# Edits to a helical minibinder against a phage nucleotide-binding protein

A protein surface that mixes basic, acidic and nonpolar side chains poses a difficult problem for a binder. Covering nonpolar atoms is favorable, but doing so strips water from nearby charges, which then need new partners. The target here, a phage nucleotide-binding protein from Lacticaseibacillus, presented such a surface to a 94-residue minibinder.

Target sequence: MKYYPSGKLPITPHMYFIYGDGGTGKTSLFRKFPGHKMLFSFDQSTNPIRPDDNIDALVFEQSDGPNIRKLVERSTAKAIDGGKYQAICFDCVNALHDWVLDNTVASNDGRANYRDMQMWFRKFGTYLRESGMTVYATAHQADQKDGTGFEPAMNFGAFSGFTASFDFVGRIYKQGGVRTINCDTEQGDHGKNRIDDRLEFPADELLDPSTEEKEGN

Starting binder sequence: DFEELDEFFEKLNPFHEWLYRMARQSRHDLELAERVLEMARKVLEMLGERLEELEEEYEDSDEEAQEFLEFLRNEFEDFRRFVEEFEERVERRR

Folding the sequences together gives this model.
């Protein structure tokens, strides 16, 4: 247990989870994060990343599957302990989810395999929060089964457990050439915003306060 | 071996997902939102009581069972927090 007097709370980096269709710029948005960055690619696509983006990448391959949990845990720890990165991206977590599940051998009972995968995602999300690292995680969207909205294309329990410690969950979408992020659950999408009062805003404005100053308005 | 713990999780997880969907579907229907909230409160009480029974039953269990119980407690607390947030949203609509 740690005690902080009023006004002495440490500033913690933010953790963001953004989901949406391909072509909405989920990966491209990471380019706007400041400093030297590490990207973990689970869908084997780094096309949006440019040589001058100051982004190092680890591209996971099918042969990594049997060791996927250990590789992710150790590579993340190495990136954090090295002290060289200001942000880490996990792109796309739904692909990671599928690899972890496909390589889980908790029992012949599939229910136990899902449980084990969900426990891992919760522990990993907690680890990321405790690390003090700025985190940007992405996923593809899927239609909700009732057809009334969108959700991340992954098991709900894994999503919920992983993002329990996240500050922001939002859906990015493109309409009329404008990229927008919605984190308002009353709009029908899964969402969370513990950073400020924004509900729906231009995607380019995601990073705040590091990219936005109060201009007297 | 962990049949009772697995059964608990198989109830909790779908109810949490159901509430997530129903909170969204009821965003423009206060009468539906109030009915969903009433059901969510009943589920929260039922699962809370069951989880306490399981925690007592497995009090002296091995490390693996204790880890699973801790996971279940955390998952339940996330569900409880979501119910509380939904309740606040419904109250604001009144």
């Amino acid at each position: 247990m740690k005690y902080y007097p009023s006004g002495k709370l440490p500033i913690t980096p933010h953790m963001y989870f953004i989901y949406g269709d391909g072509g909405t710029g989920k990966t491209s948005l990471f380019r706007k994060f400041p400093g030297h960055k590490m990207l973990f690619s689970f869908d084997q696509s780094t096309n949006p990343i440019r040589p001058d983006d100051n982004i190092d990448a680890l591209v996971f391959e099918q042969s990594d599957g049997p060791n996927i949990r250990k590789l992710v845990e150790r590579s993340t720890a190495k990136a954090i302990d090295g002290g060289k990165y200001q942000a880490i991206c996990f792109d796309c977590v739904n692909a990671l989810h599928d690899w972890v599940l496909d390589n889980t051998v908790a029992s012949n009972d599939g229910r136990a395999n899902y449980r084990d995968m969900q426990m891992w995602f919760r522990k990993f999300g907690t680890y990321l929060r405790e690390s003090g690292m700025t985190v940007y995680a992405t996923a593809h969207q899927a239609d909700q089964k009732d057809g009334t909205g969108f959700e991340p294309a992954m098991n709900f329990g894994a999503f919920s457990g992983f993002t329990a410690s996240f500050d922001f969950v939002g859906r990015i979408y493109k309409q009329g050439g404008v990229r927008t992020i919605n984190c308002d659950t009353e709009q029908g999408d899964h969402g969370k915003n513990r950073i400020d009062d924004r509900l729906e805003f231009p995607a380019d404005e995601l990073l705040d306060p590091s990219t936005e100053e109060k201009e007297g308005n | 071996d962990f049949e009772e713990l697995d059964e608990f999780f198989e109830k909790l997880n779908p109810f949490h997902e159901w509430l997530y969907r129903m909170a969204r579907q009821s965003r423009h229907d206060l009468e539906l939102a109030e009915r969903v909230l009433e059901m969510a409160r009943k589920v929260l009480e039922m699962l809370g009581e069951r989880l306490e029974e399981l925690e007592e039953e497995y009090e002296d269990s091995d490390e693996e069972a204790q880890e699973f119980l801790e996971f279940l407690r955390n998952e339940f607390e996330d569900f409880r927090r979501f119910v509380e947030e939904f309740e606040e949203r419904v109250e604001r609509r009144r």

All structures and binding outcomes described here were computed, and none was measured. Each trial edited the running best, initially the starting design. Edits always refer to the binder, and residues numbered above 100 belong to the target.

## Helix 3 and the start of helix 1

Trial 1 made Glu3Tyr/Phe71Asn, in helices 1 and 3 respectively. The starting design could not be placed reliably on the target, so the original residues had no assignable contacts. The paired edits were predicted to compromise affinity. The variant's placement was also uncertain, leaving no structural explanation.

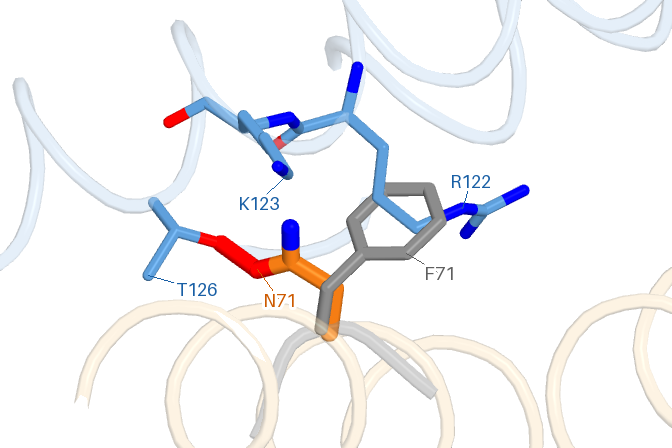
Phe71Asn near target Arg122, Lys123 and Thr126, with the old binder laid onto the new pose, the old side chain in gray, the new one in orange and target residues in blue. Only one of the repeated predictions is pictured each time, with dashes for its possible hydrogen bonds; the text goes by what most predictions agree on, which may be fewer bonds.

Trial 2, Asp6Gly/Glu10Arg/Phe71Leu, removed acidic groups from helix 1 and made position 71 aliphatic. Against the running best, it was predicted to give a poorer binder. No dependable pose emerged. Glycine may have destabilized the helix, but the edits were not tested separately.

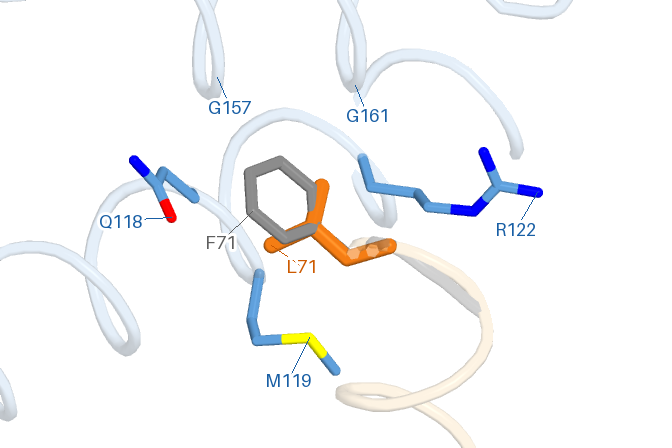
Phe71Leu near target Gln118, Met119 and Arg122, with the old binder laid onto the new pose.

Trial 3, Glu67Gln, neutralized a helix 3 side chain while preserving its size. The modelled complex was looser than with the running best. The charge may have been useful, although the binding geometry remained unresolved.

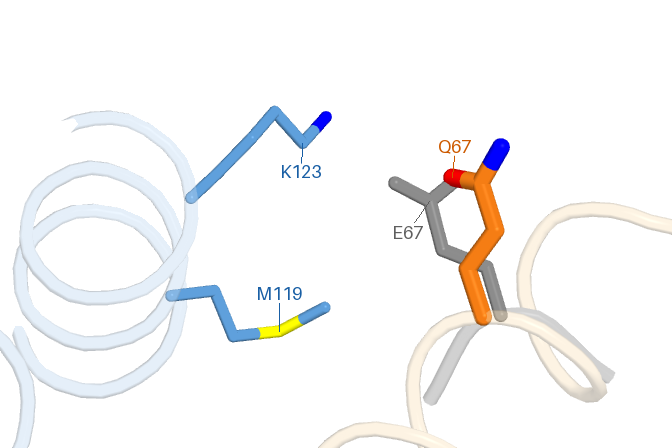
Glu67Gln with target Met119 and Lys123.

Trial 4 enlarged an aromatic ring through Phe71Trp alone. The variant was predicted to bind worse. It had no reliable placement, but one possibility is that the indole was too bulky.

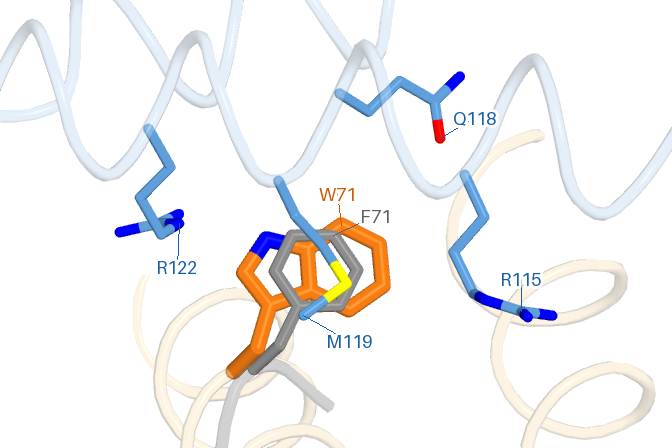
Phe71Trp with target Arg115, Gln118, Met119 and Arg122.

Trial 5, Glu75Asp, shortened an acidic side chain on helix 3. Its computed effect on binding was neutral, and it was not retained. With the pose still uncertain, this suggested only that the carboxylate's reach mattered little.

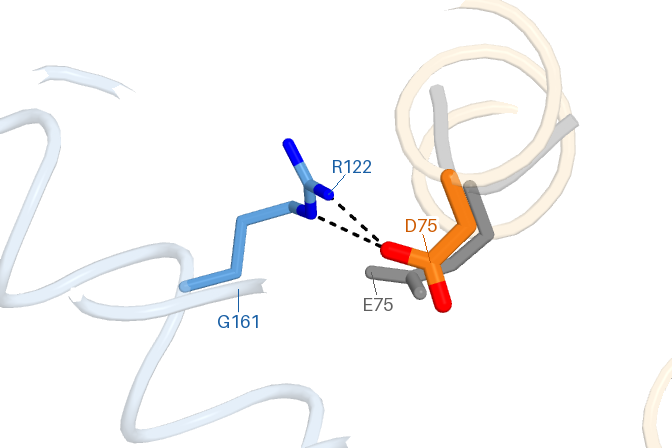
Glu75Asp with target Arg122 and Gly161.

Trial 6, Phe71Ser, replaced the ring with a small polar group. The edit was predicted to compromise affinity, again without a trustworthy pose. Since both larger and smaller single replacements fared worse, phenylalanine's particular size and shape appeared to matter.

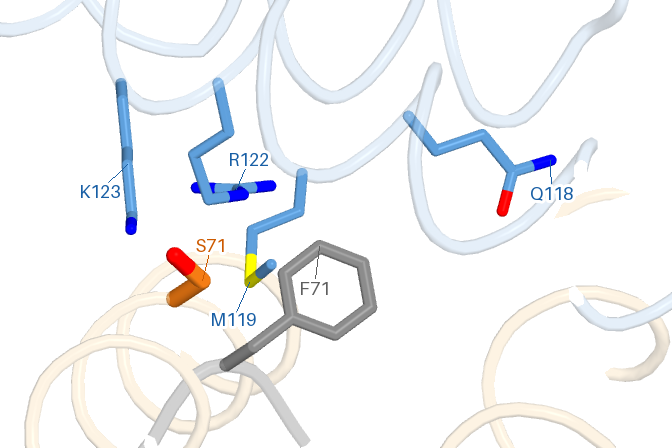
Phe71Ser with target Gln118, Met119, Arg122 and Lys123.

## The end of helix 1 and the adjoining loop

Trial 7, Tyr20His/Arg27Gln, changed a helix 1 aromatic residue and a loop charge, neither with known partners. Against the running best, predicted binding was essentially unchanged. No contacts could be assigned, and the starting design was kept.

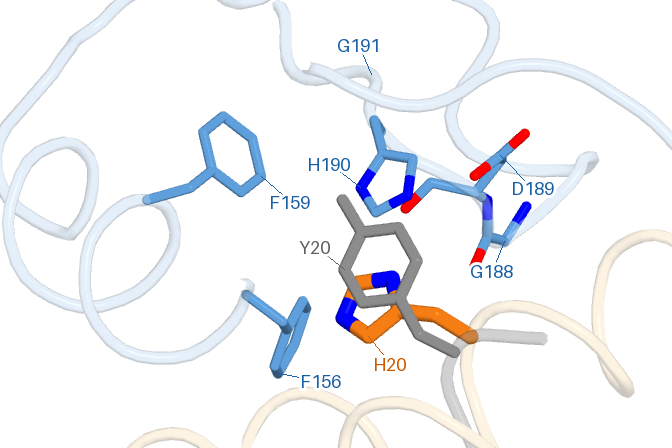
Tyr20His with target Phe156, Phe159 and His190.

Trial 8, Arg24Tyr, exchanged a flexible cation late in helix 1, also without known partners, for an aromatic ring. The modelled complex was tighter, and the variant became the running best. The binder now adopted a well-defined pose, with its Tyr24 resting against target Thr148, Glu186, Gln187 and Gly188. A fairly rigid ring with a polar tip probably suited this polar patch and helped to anchor the helix.

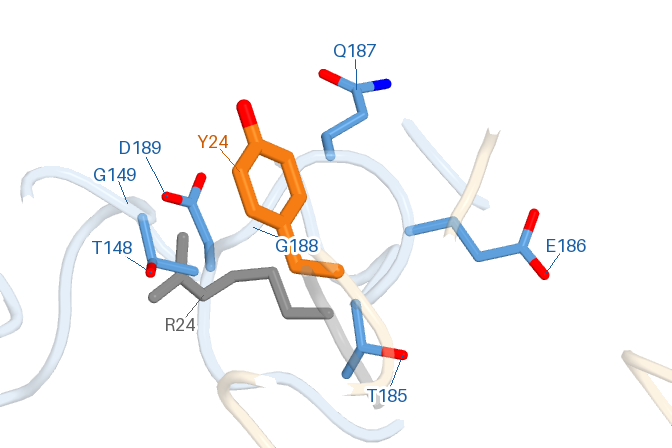
Arg24Tyr with target Thr148, Glu186, Gln187 and Gly188.

## Helix 3 opposite target Met119 and Arg122

Trial 9 made Asn13His/Glu67Met/Phe71Glu. In the running best, binder Asn13 on helix 1 hydrogen-bonded to target Gln118, while Glu67 lay against target Met119 and formed a salt bridge with Lys123. Binder Phe71 sat among target Gln118, Met119 and Arg122. The variant was predicted to bind far worse, and its pose was no longer reliable. Placing a carboxylate where the ring had covered methionine was plausibly costly, consistent with the earlier edits at position 71, but the other two edits may have shared responsibility.

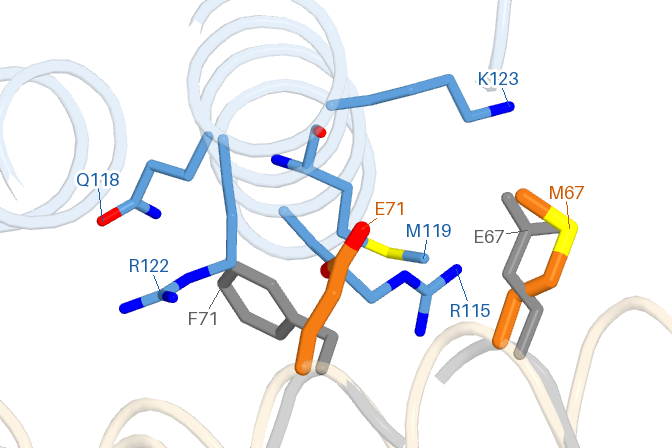
Phe71Glu and Glu67Met near target Gln118, Met119, Arg122 and Lys123, with the variant laid onto the earlier design's pose.

Trial 10 made Leu32Phe/Glu75Gln. Binder Leu32, in helix 2, had no persistent target contact, whereas Glu75 formed a salt bridge with target Arg122. The computed effect on binding was strongly positive, and both edits were carried forward. Gln75 hydrogen-bonded to Arg122, and Phe32 still had no lasting contact with the target. An amide may have satisfied the arginine at a lower desolvation cost than a carboxylate, or Phe32 may have improved the binder's internal packing. The trial could not distinguish these explanations.

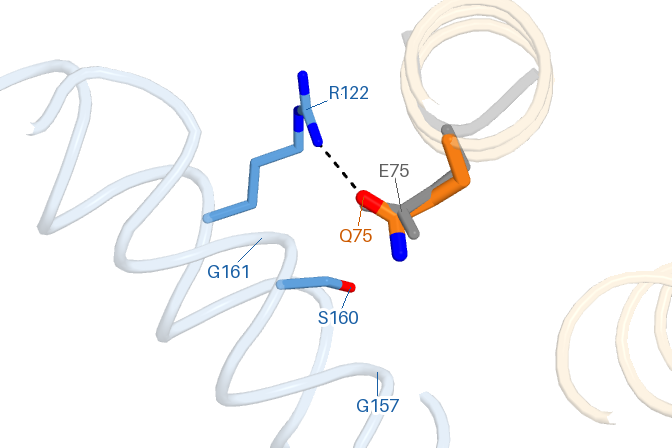
Glu75Gln with target Arg122, Gly157, Ser160 and Gly161.

## Both ends of helix 1 and the middle of helix 3

Trial 11, Asp6Tyr, replaced a residue that lay against target Arg111 and formed a salt bridge with Arg115. The edit was predicted to leave affinity about the same and was not retained. Tyr6 covered target Arg111, Ala112 and Arg115, while binder Glu3 and Glu64 gained salt bridges to Arg111 and Arg115, respectively. However, binder Glu67 lost its bridge to Lys123, and Phe68 lost contact with Met119. The gains and losses may have cancelled.

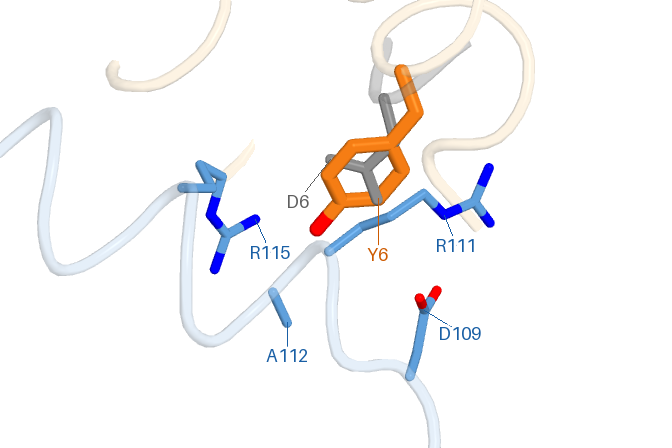
Asp6Tyr with target Asp109, Arg111, Ala112 and Arg115.

Trial 12, Ala23Ile, enlarged a helix 1 residue that had no consistent contact with the target. Against the running best, it was predicted to give a far better binder, and it was adopted. Ile23 reached target Thr185 and Glu186, although binder Tyr24 no longer touched Glu186 and Asn13 lost its hydrogen bond to Gln118. The branched side chain probably filled a gap beside the carbon atoms of these polar target residues, outweighing those losses.

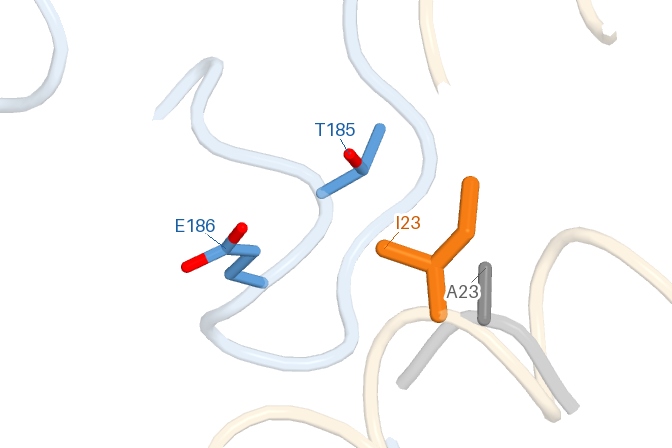
Ala23Ile with target Thr185 and Glu186.

Trial 13 made Asp6Tyr/Asn74Gly/Asp78Thr. Binder Asp6 still touched target Arg111 and paired with Arg115. On helix 3, Asn74 leaned on target Arg122, and Asp78 formed a salt bridge with it. The modelled complex was tighter, so all three edits entered the running best.

Tyr6 contacted Arg111, Ala112 and Arg115, this time also hydrogen-bonding to Arg115. Thr78 and the backbone of Gly74 each hydrogen-bonded to Arg122. The salt bridges from binder Glu3 and Glu64 reappeared, Phe9 replaced Phe2 against target Arg115, and the same Glu67 and Phe68 contacts were lost as in trial 11. Because Asp6Tyr alone had been neutral, the new arrangement around Arg122 may have supplied the gain. That earlier test lacked Ile23, however, and no single edit could be credited.

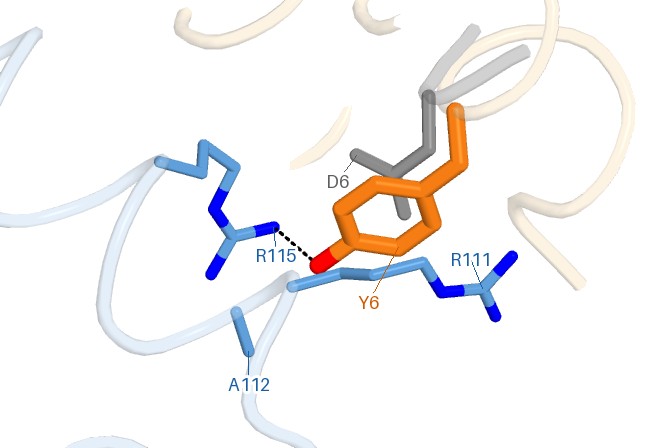
Asp6Tyr with target Arg111, Ala112 and Arg115.

## The flanks of helix 3

Trial 14 made Glu64Pro/Phe82Trp. Binder Glu64 formed a salt bridge with target Arg115, and Phe82 only grazed Thr185. The variant was predicted to bind worse and was discarded. Pro64 had no stable target contact, and Trp82 merely brushed Thr185, Gly191 and Lys192. Binder Arg93 gained a salt bridge to target Glu186 as Arg89 lost its packing there. Loss of the Glu64 bridge, or distortion of the helix by proline, offered a likely explanation, though a penalty from tryptophan could not be excluded.

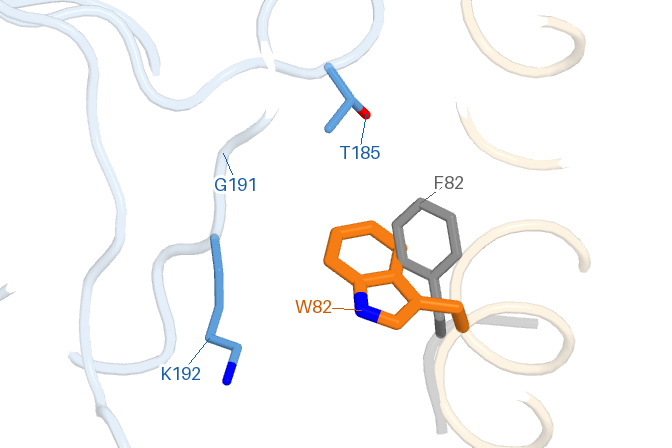
Phe82Trp with target Thr185, Gly191 and Lys192.

Trial 15, Arg81Trp, removed a positive charge lying close to target Arg122 and Arg194. The computed effect on binding was neutral, and Arg81 was kept. Trp81 made only glancing contact with Arg194, while binder Glu85 lost its salt bridge to that residue and Arg89 lost its packing against Glu186. These losses may have offset any relief from repulsion.

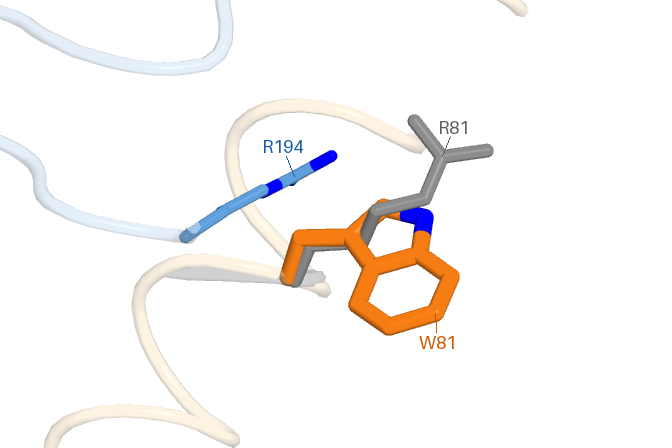
Arg81Trp with target Arg194.

Trial 16, Glu67Asp, shortened a side chain that by then only skimmed target Met119 and Lys123. The edit was predicted to spare affinity and was not adopted. Asp67 kept the same charge and marginal contacts, suggesting that length mattered little here.

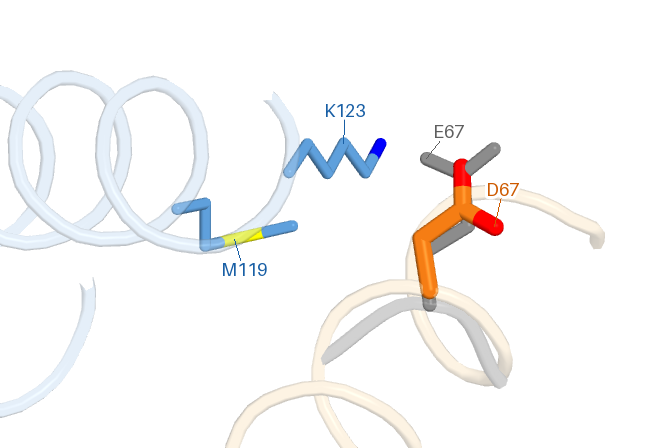
Glu67Asp with target Met119 and Lys123.

## The whole interface

The best design overall came from trial 13 and carried Asp6Tyr/Ala23Ile/Arg24Tyr/Leu32Phe/Asn74Gly/Glu75Gln/Asp78Thr. It was predicted to bind far better than the starting design, with a confidently modelled interface.

Final binder sequence: DFEELYEFFEKLNPFHEWLYRMIYQSRHDLEFAERVLEMARKVLEMLGERLEELEEEYEDSDEEAQEFLEFLRGQFETFRRFVEEFEERVERRR

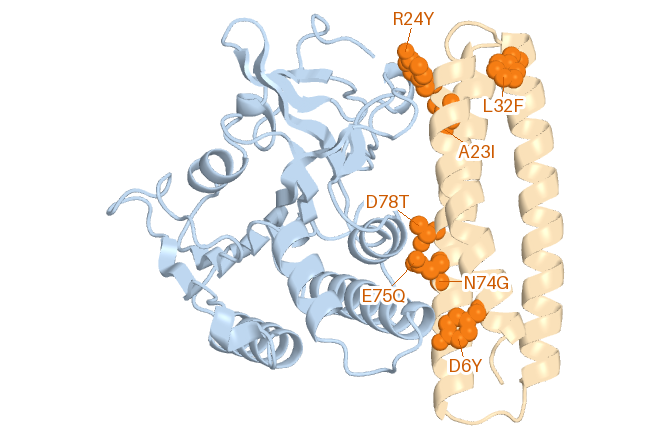
The final complex, with the target in pale blue, the binder in pale orange and side chains that differ from the start as orange spheres.

On helix 1, the predictions favored a branched nonpolar residue at position 23 against target Thr185 and Glu186, and tyrosine at 24 against Thr148, Gln187 and Gly188. Each preference was supported by a single edit. Binder Asn13, His16, Glu17 and Tyr20 gathered around target Phe156, although their individual contributions were not established.

On helix 3, the predictions favored phenylalanine at 71 against target Gln118, Met119 and Arg122. They also favored designs that offered Arg122 neutral hydrogen-bond partners, namely Gln75, Thr78 and the Gly74 backbone, with Gln75 also reaching the backbone of target Gly157. That evidence came only from combined edits. Complementary charges surrounded these contacts, pairing binder Glu3, Glu64 and Glu85 with target Arg111, Arg115 and Arg194, binder Arg21 with target Asp146, and binder Arg89 with target Asp184 and Glu186.

The predictions argued against replacing Phe71, against neutralizing Glu67 (at least in the starting design), and against combining proline at 64 with tryptophan at 82. Added bulk was most clearly favored where it brought a side chain firmly against the target, and gave no predicted benefit where it only grazed the surface.